# A nanobody against an Agrilactobacillus OsmC family protein

An isoleucine near the end of the target chain marked this site, offering the binder both a greasy side chain and a stretch of strand backbone. The target was an OsmC family protein from Agrilactobacillus, possibly one domain of it, and the binder was a 125-residue nanobody. Every structure and outcome here came from computation, with no affinity measured.

Target sequence: MEKHLTVNLNDAGMVMTNKGQTVHIGHGSGEVSPVKLLQTAAAACTLGTYRIILENSKIPYSDLSIESTMIQADTAPNQVKALKMVLTVRGAKATDEKLALILKMTHRSCTVVQSIQGTIDVDTQLVIAQA

Starting nanobody: QVQLVESGGGVVQPGRSLRLSCAASGSTSGIVAMGWYRQAPGKQRELVASIRISNGKTNYADSVKGRFTISRDNSKNTMYLQMNSLKPEDTAVYYCYAEVLERKTPYVSVLNNYWGQGTQVTVSS

Predicted starting complex, target first:
Amino acid sequence: MEKHLTVNLNDAGMVMTNKGQTVHIGHGSGEVSPVKLLQTAAAACTLGTYRIILENSKIPYSDLSIESTMIQADTAPNQVKALKMVLTVRGAKATDEKLALILKMTHRSCTVVQSIQGTIDVDTQLVIAQA
Amino acid sequence: QVQLVESGGGVVQPGRSLRLSCAASGSTSGIVAMGWYRQAPGKQRELVASIRISNGKTNYADSVKGRFTISRDNSKNTMYLQMNSLKPEDTAVYYCYAEVLERKTPYVSVLNNYWGQGTQVTVSS
């Protein structure tokens, strides 16, 4: 199945518009760099997949967040070598073992992470916290 | 297990200063944040100040901003609260707390809270 996207470079800079949404791409104020978009895609896919599995399992929770650290090669073109992510779930009404299982399911189900695994070392840790 | 011990409380006149200390001991390597809560008679416990260990980022309640300063001595696992320009409404029991990240498996950690026993601060004429 093919999916299509256009990125334009114009007087307003580099932009991508999809379904009425505009992303400003670059290295300046109000812009997101291409490598930051890659980092965001992996983090957001992981976070969103975890949320969906929690909700489909009918597990109440108070908060869900993810932090990401990107490691690049020291030499040009400075390709991304690793993404280290820490997913925090707060106030979840489930056992630690269930929440850990959901992390494994998340990794298997995340399209973005599965698309880059093997080229980029993706590691996701879970932190279970109180409300 | 982490143990927290407060010191430095007492009775002072309005406008004066106090410095509270909180010493952490035990399994302290997992501490990710420390801070102070206070509880006045008949009131709920409220956050006063906190500090994140990794980057030193601080957070303060509006009622104490500009008067109180939280700091930490990394070498001694000791946290301080410098309380200047004290007011009668600052009278409370002050509790040290710590957030501790405790690893359960290579991929899973639990974030637990620990509390001290409290130290009394009284600001009166």

Numbering runs sequentially along each chain, without an antibody scheme. That isoleucine was I128, and the nanobody's CDR3 loop lay along its strand. Binder Y107, S109 and L111 made backbone hydrogen bonds with target L126 and I128, and binder P106 made one to Q125. Binder V108 packed against L126 and I128, L101 against V127, and L111 against A129. Each design was compared with the parent sequence, meaning the best so far.

1. Y107W/L111F was predicted to impair binding severely. Both CDR3 residues had paired with the target's backbone, at L126 and I128 respectively, and the mutant could not be placed with confidence. Larger rings may have crowded the pairing, though neither mutation could be blamed alone.

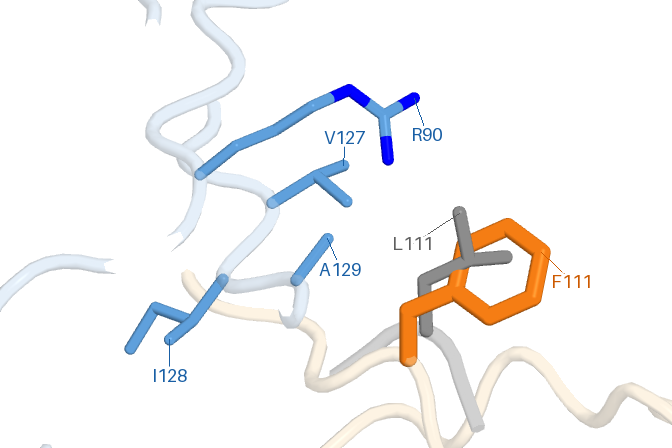
Binder L111F near target R90, V127, I128 and A129, with the old side chain gray, the new one orange and target residues blue. Here and below, any dashes link polar atoms that lie close in one sampled model; some don't hold up in repeat predictions, and the text doesn't count them.

2. L101D/Y107F was predicted to bind more weakly, and its position on the target was uncertain. Binder L101 had rested against target V127, a greasy partner for which a charged aspartate seemed a poor match. Y107F removed only a hydroxyl, but its share of the loss was unknown.

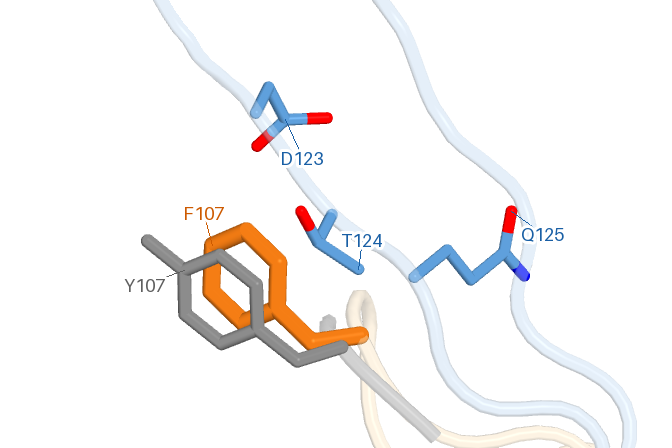
Binder Y107F beside target D123, T124 and Q125.

3. For K104G/Y107F/V108L/S109K, the prediction was much weaker binding. Binder K104 had only grazed target D96, but the other three residues formed the middle of the paired segment, with V108 against L126 and I128. No reliable arrangement emerged to show which mutation mattered.

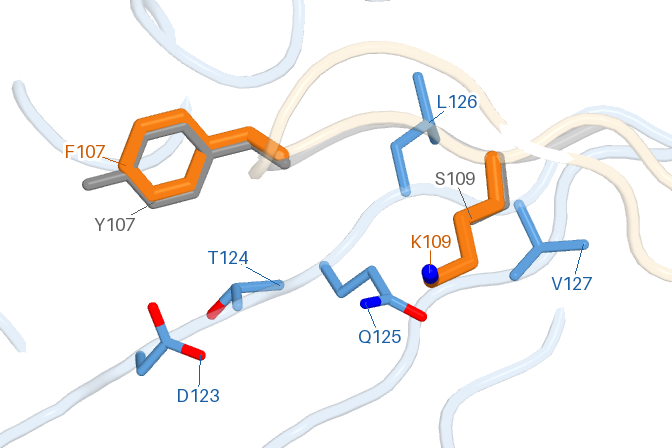
Binder S109K and Y107F along target D123 to V127.

4. L111A/N113R was predicted to improve binding and became the parent sequence. Binder A111 kept the backbone bond to target I128 and the packing on A129, so those contacts did not need leucine. R113 sat near target R90, a like charge that would ordinarily repel it. Elsewhere, however, two salt bridges appeared, from binder R52 to E67 and from binder E99 to R90. The gain may have come from these, through a small settling of the interface.

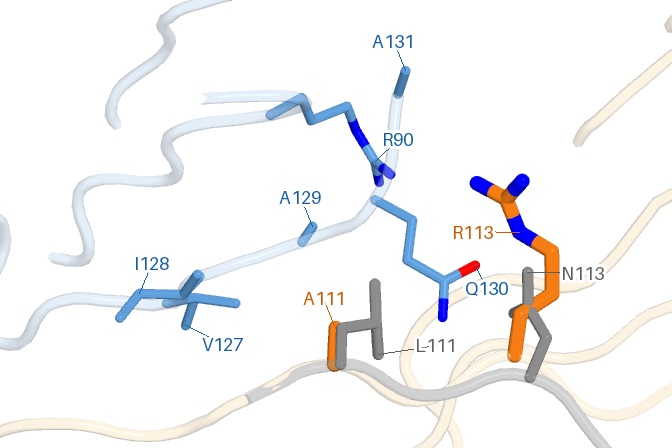
Binder L111A and N113R near target R90 and V127 to A131.

5. S54R/E99S was predicted to weaken binding. In CDR2, R54 turned a glancing contact with target E67 into a salt bridge, while in CDR3, S99 gave up the bridge to R90. A second positive partner for E67 apparently could not make up for leaving R90 without its acid.

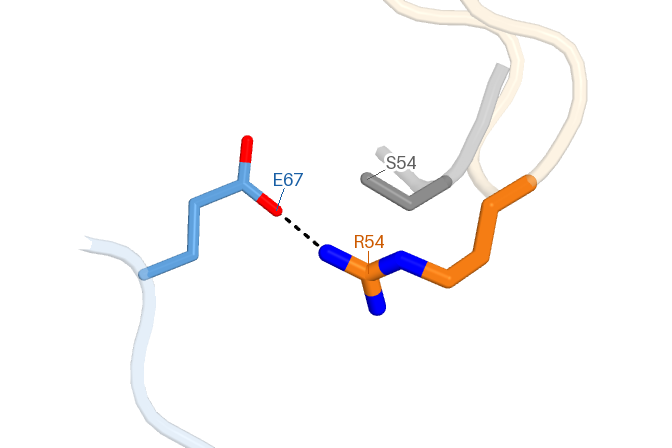
Binder S54R beside target E67.

6. A large loss of binding was predicted for E99Y/A111S, which had no dependable docked position. Tyrosine removed the charge that had paired with target R90, and serine put a polar group where alanine had met A129. The repeated loss of binder E99 was suggestive, but not conclusive.

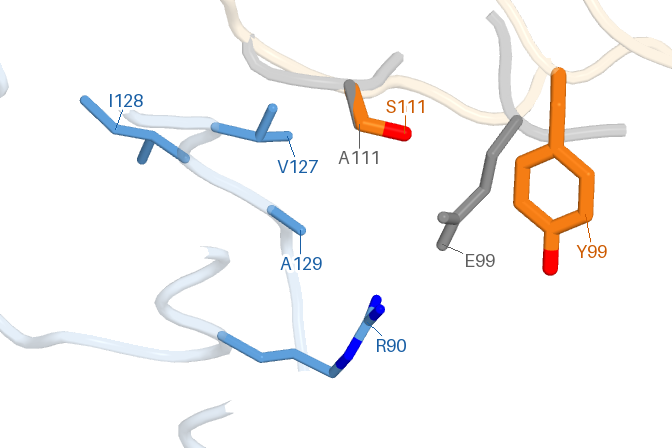
Binder A111S and E99Y near target R90, V127, I128 and A129.

7. R103M/S109H left predicted binding essentially unchanged, and the parent sequence stayed. Binder M103 lost arginine's faint contact with target Q125. H109 kept both backbone links, to L126 and I128, showing that the position could accommodate a ring. Binder K104 gained packing and a salt bridge with target D96, without net benefit.

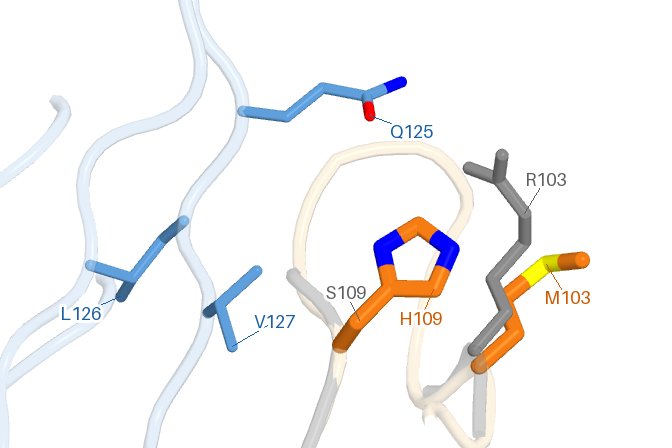
Binder S109H and R103M beside target Q125, L126 and V127.

8. S109Y/R113E was predicted to bind far more weakly. Binder Y109 preserved the backbone pairing, E113 found no lasting partner, and P106 lost its bond to target Q125. The bridge from binder K104 to D96 appeared again. Removing a like charge near target R90 might have been expected to help, and the contacts did not fully explain the drop.

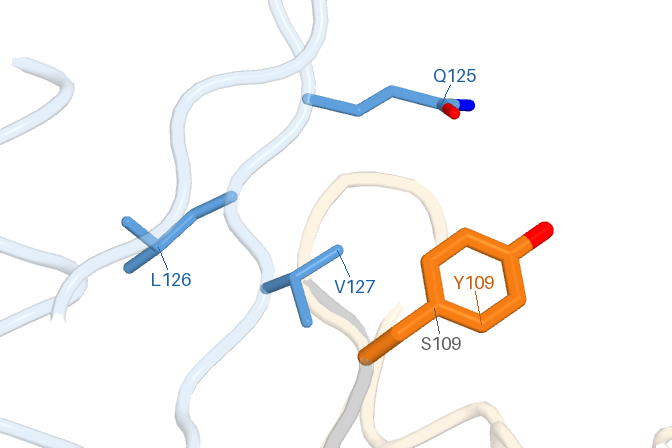
Binder S109Y beside target Q125, L126 and V127.

9. R52K/K104R/Y107R/S109F was predicted to bind more tightly, and all four mutations were carried forward. Binder K52 kept the bridge to target E67 and added packing there, R104 bridged to D96, and R107 reached D123 while still pairing with L126. F109 retained its backbone bonds and laid its ring over Q125 and V127. Matching three acids with positive charges and covering more of the strand plausibly outweighed the loss of binder P106's hydrogen bond, although no single mutation was isolated.

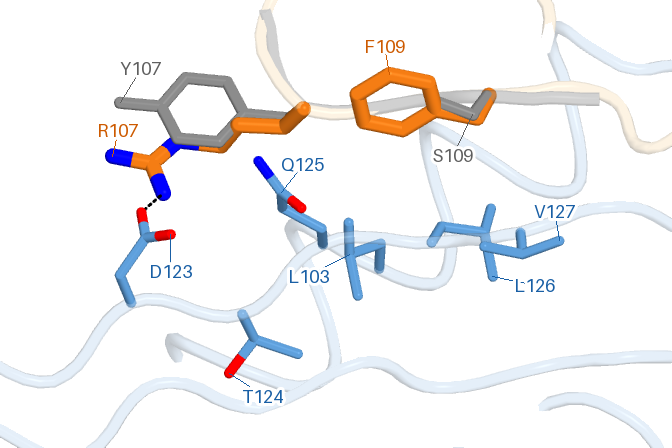
Binder Y107R and S109F near target L103 and D123 to V127.

10. With V108A/R113Y, predicted binding fell sharply. Binder V108 had fitted among target A100, L126 and I128, between helix and strand, whereas alanine reached only L126. Y113 made no persistent contact, and binder E99 lost its bridge to R90. The design probably suffered both from an underfilled hydrophobic patch and from the broken charge pair.

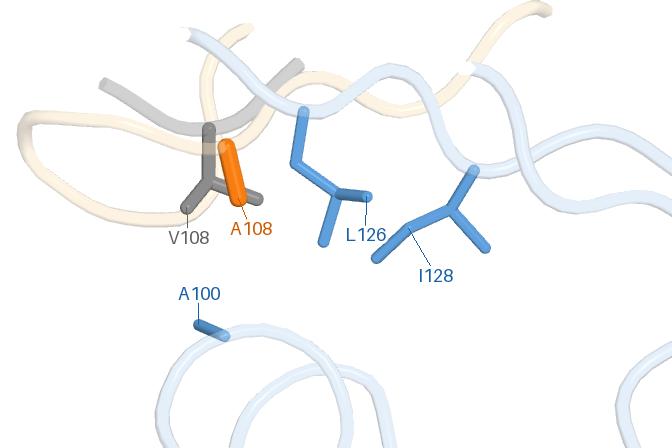
Binder V108A among target A100, L126 and I128.

11. S54K/R107A/V108P/F109L was predicted to impair binding greatly. Binder K54 made a hydrogen bond to target T69, and P108 kept valine's packing partners. But A107, now against D96, lost both the D123 bridge and the backbone bond to L126, and L109 covered V127 without Q125. Proline lacks a backbone NH and fits strands poorly, so it may have disturbed the neighbouring pairing.

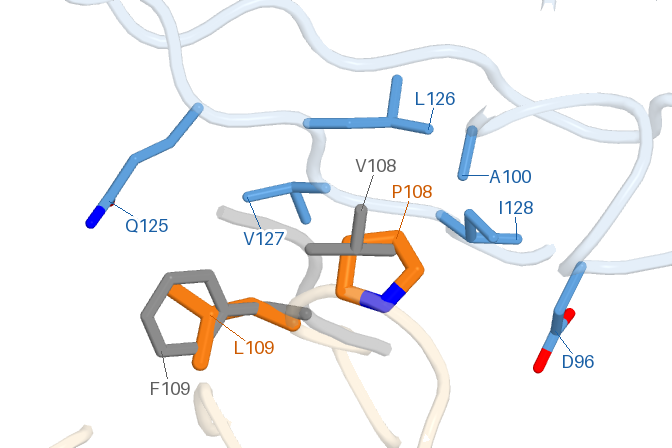
Binder F109L and V108P near target D96, A100 and Q125 to I128.

12. V110R/A111L was predicted to bind more weakly, and the nanobody sat differently on the target. Binder R110 bridged to D123 and packed there and on Q125, where valine had merely brushed D96 and I128. Binder L111 left I128 and A129, bonding to the backbone of T124 and leaning on target L103 and H107. These new contacts seemed a poor trade for the original alignment.

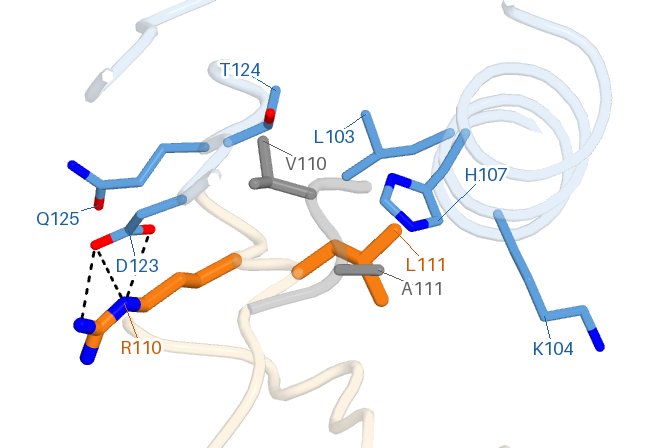
Binder A111L and V110R near target L103, H107, D123, T124 and Q125, with the old binder laid onto the new pose.

13. Much weaker binding was predicted for E99L/V110A, and the complex could not be modelled convincingly. Binder V110 had made only marginal contact, whereas E99 had held target R90. The missing acid was the likelier cause, since all three of its replacements had occurred in poorer designs, though always with another mutation.

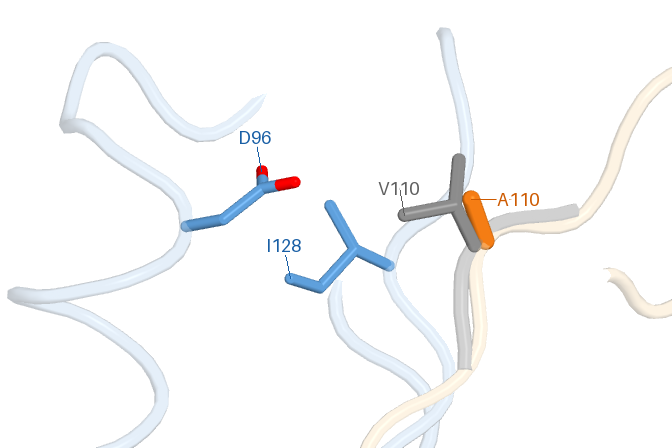
Binder V110A near target D96 and I128.

14. A33I/T105S was predicted to improve binding and became the new parent sequence. In CDR1, I33 just reached target R90, which alanine had not, while CDR3 position 105 had no regular partner before or after. So little contact did not explain the gain, and an effect on loop shape was only a possibility.

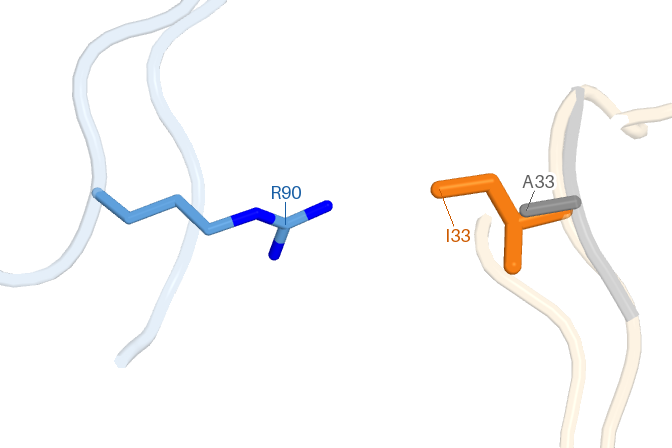
Binder A33I beside target R90.

15. L101Y/R113Q was predicted to impair binding. Binder Y101 still lay against target V127, but Q113 lost the packing that arginine by now made on Q130. Binder K52 stopped packing against E67, and the bridge from E99 to R90 disappeared, as it had in design 10. R113 may therefore have helped to position that pair despite its own charge.

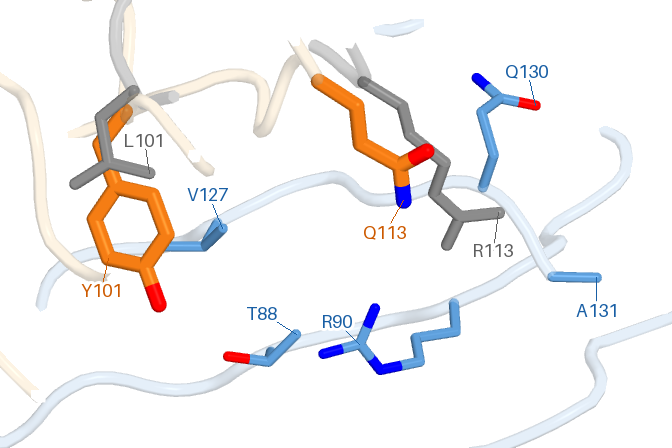
Binder L101Y and R113Q near target T88, R90, V127, Q130 and A131.

16. F109M/V110E/A111I/R113W was predicted to bind much more weakly, with no trustworthy placement. The mutations removed the ring over target Q125, put an acid near D96, enlarged the residue against A129 and replaced the arginine on Q130. Any of these could have unsettled the paired strand.

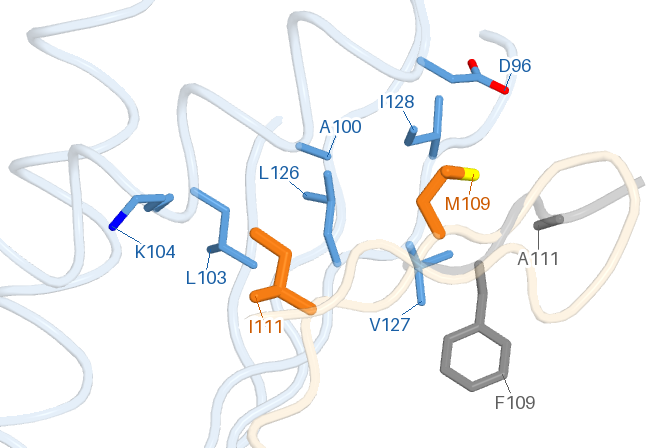
Binder F109M and A111I near target D96, A100, L103 and L126 to I128.

17. For S54R/V100A/R107Y/R113E, a steep decline in binding was predicted. Neither R54 nor binder A100 held a stable contact, so the E67 bridge of design 5 did not recur. Y107 kept the backbone bond to target L126 but lost the bridge to D123, and E113 only skimmed Q130 and A131. Giving up both CDR3 arginines probably accounted for much of the decline.

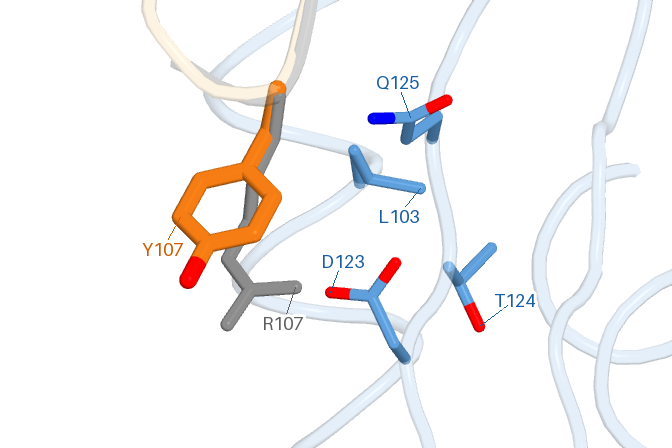
Binder R107Y near target L103, D123, T124 and Q125.

The best sequence overall was design 14, carrying A33I/R52K/K104R/T105S/Y107R/S109F/L111A/N113R. It was predicted to bind far more tightly than the starting nanobody, although its modelled interface was only moderately confident.

Final nanobody: QVQLVESGGGVVQPGRSLRLSCAASGSTSGIVIMGWYRQAPGKQRELVASIKISNGKTNYADSVKGRFTISRDNSKNTMYLQMNSLKPEDTAVYYCYAEVLERRSPRVFVANRYWGQGTQVTVSS

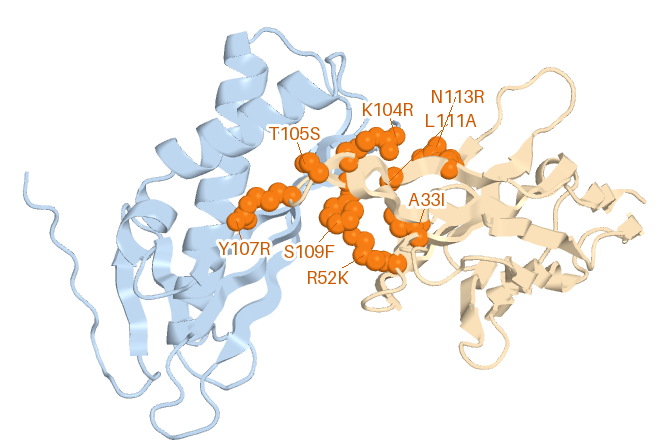
The final complex, with the target pale blue, the binder pale orange and side chains differing from the start as orange spheres.

What the predictions favored against this target was a CDR3 strand whose positions 107, 109 and 111 paired with the backbone of L126 and I128. Around that pairing, they favored valine at binder 108 among target A100, L126 and I128, leucine at 101 on V127, phenylalanine at 109 over Q125, and alanine at 111 against A129.

They also favored complementary charges: an acid at binder 99 for target R90, lysine or arginine at 52 for E67, and arginine at 107 for D123. The bridge from binder 104 to D96 seemed less important and was not among the final design's main contacts. Arginine at 113, against Q130, was preferred despite neighbouring R90.

The changes to avoid, each judged only in combination with others, were removing E99, replacing R107 or R113, altering V108 and enlarging A111. An added salt bridge did not improve predicted binding when the same design lost the R90 pair or shifted the strand.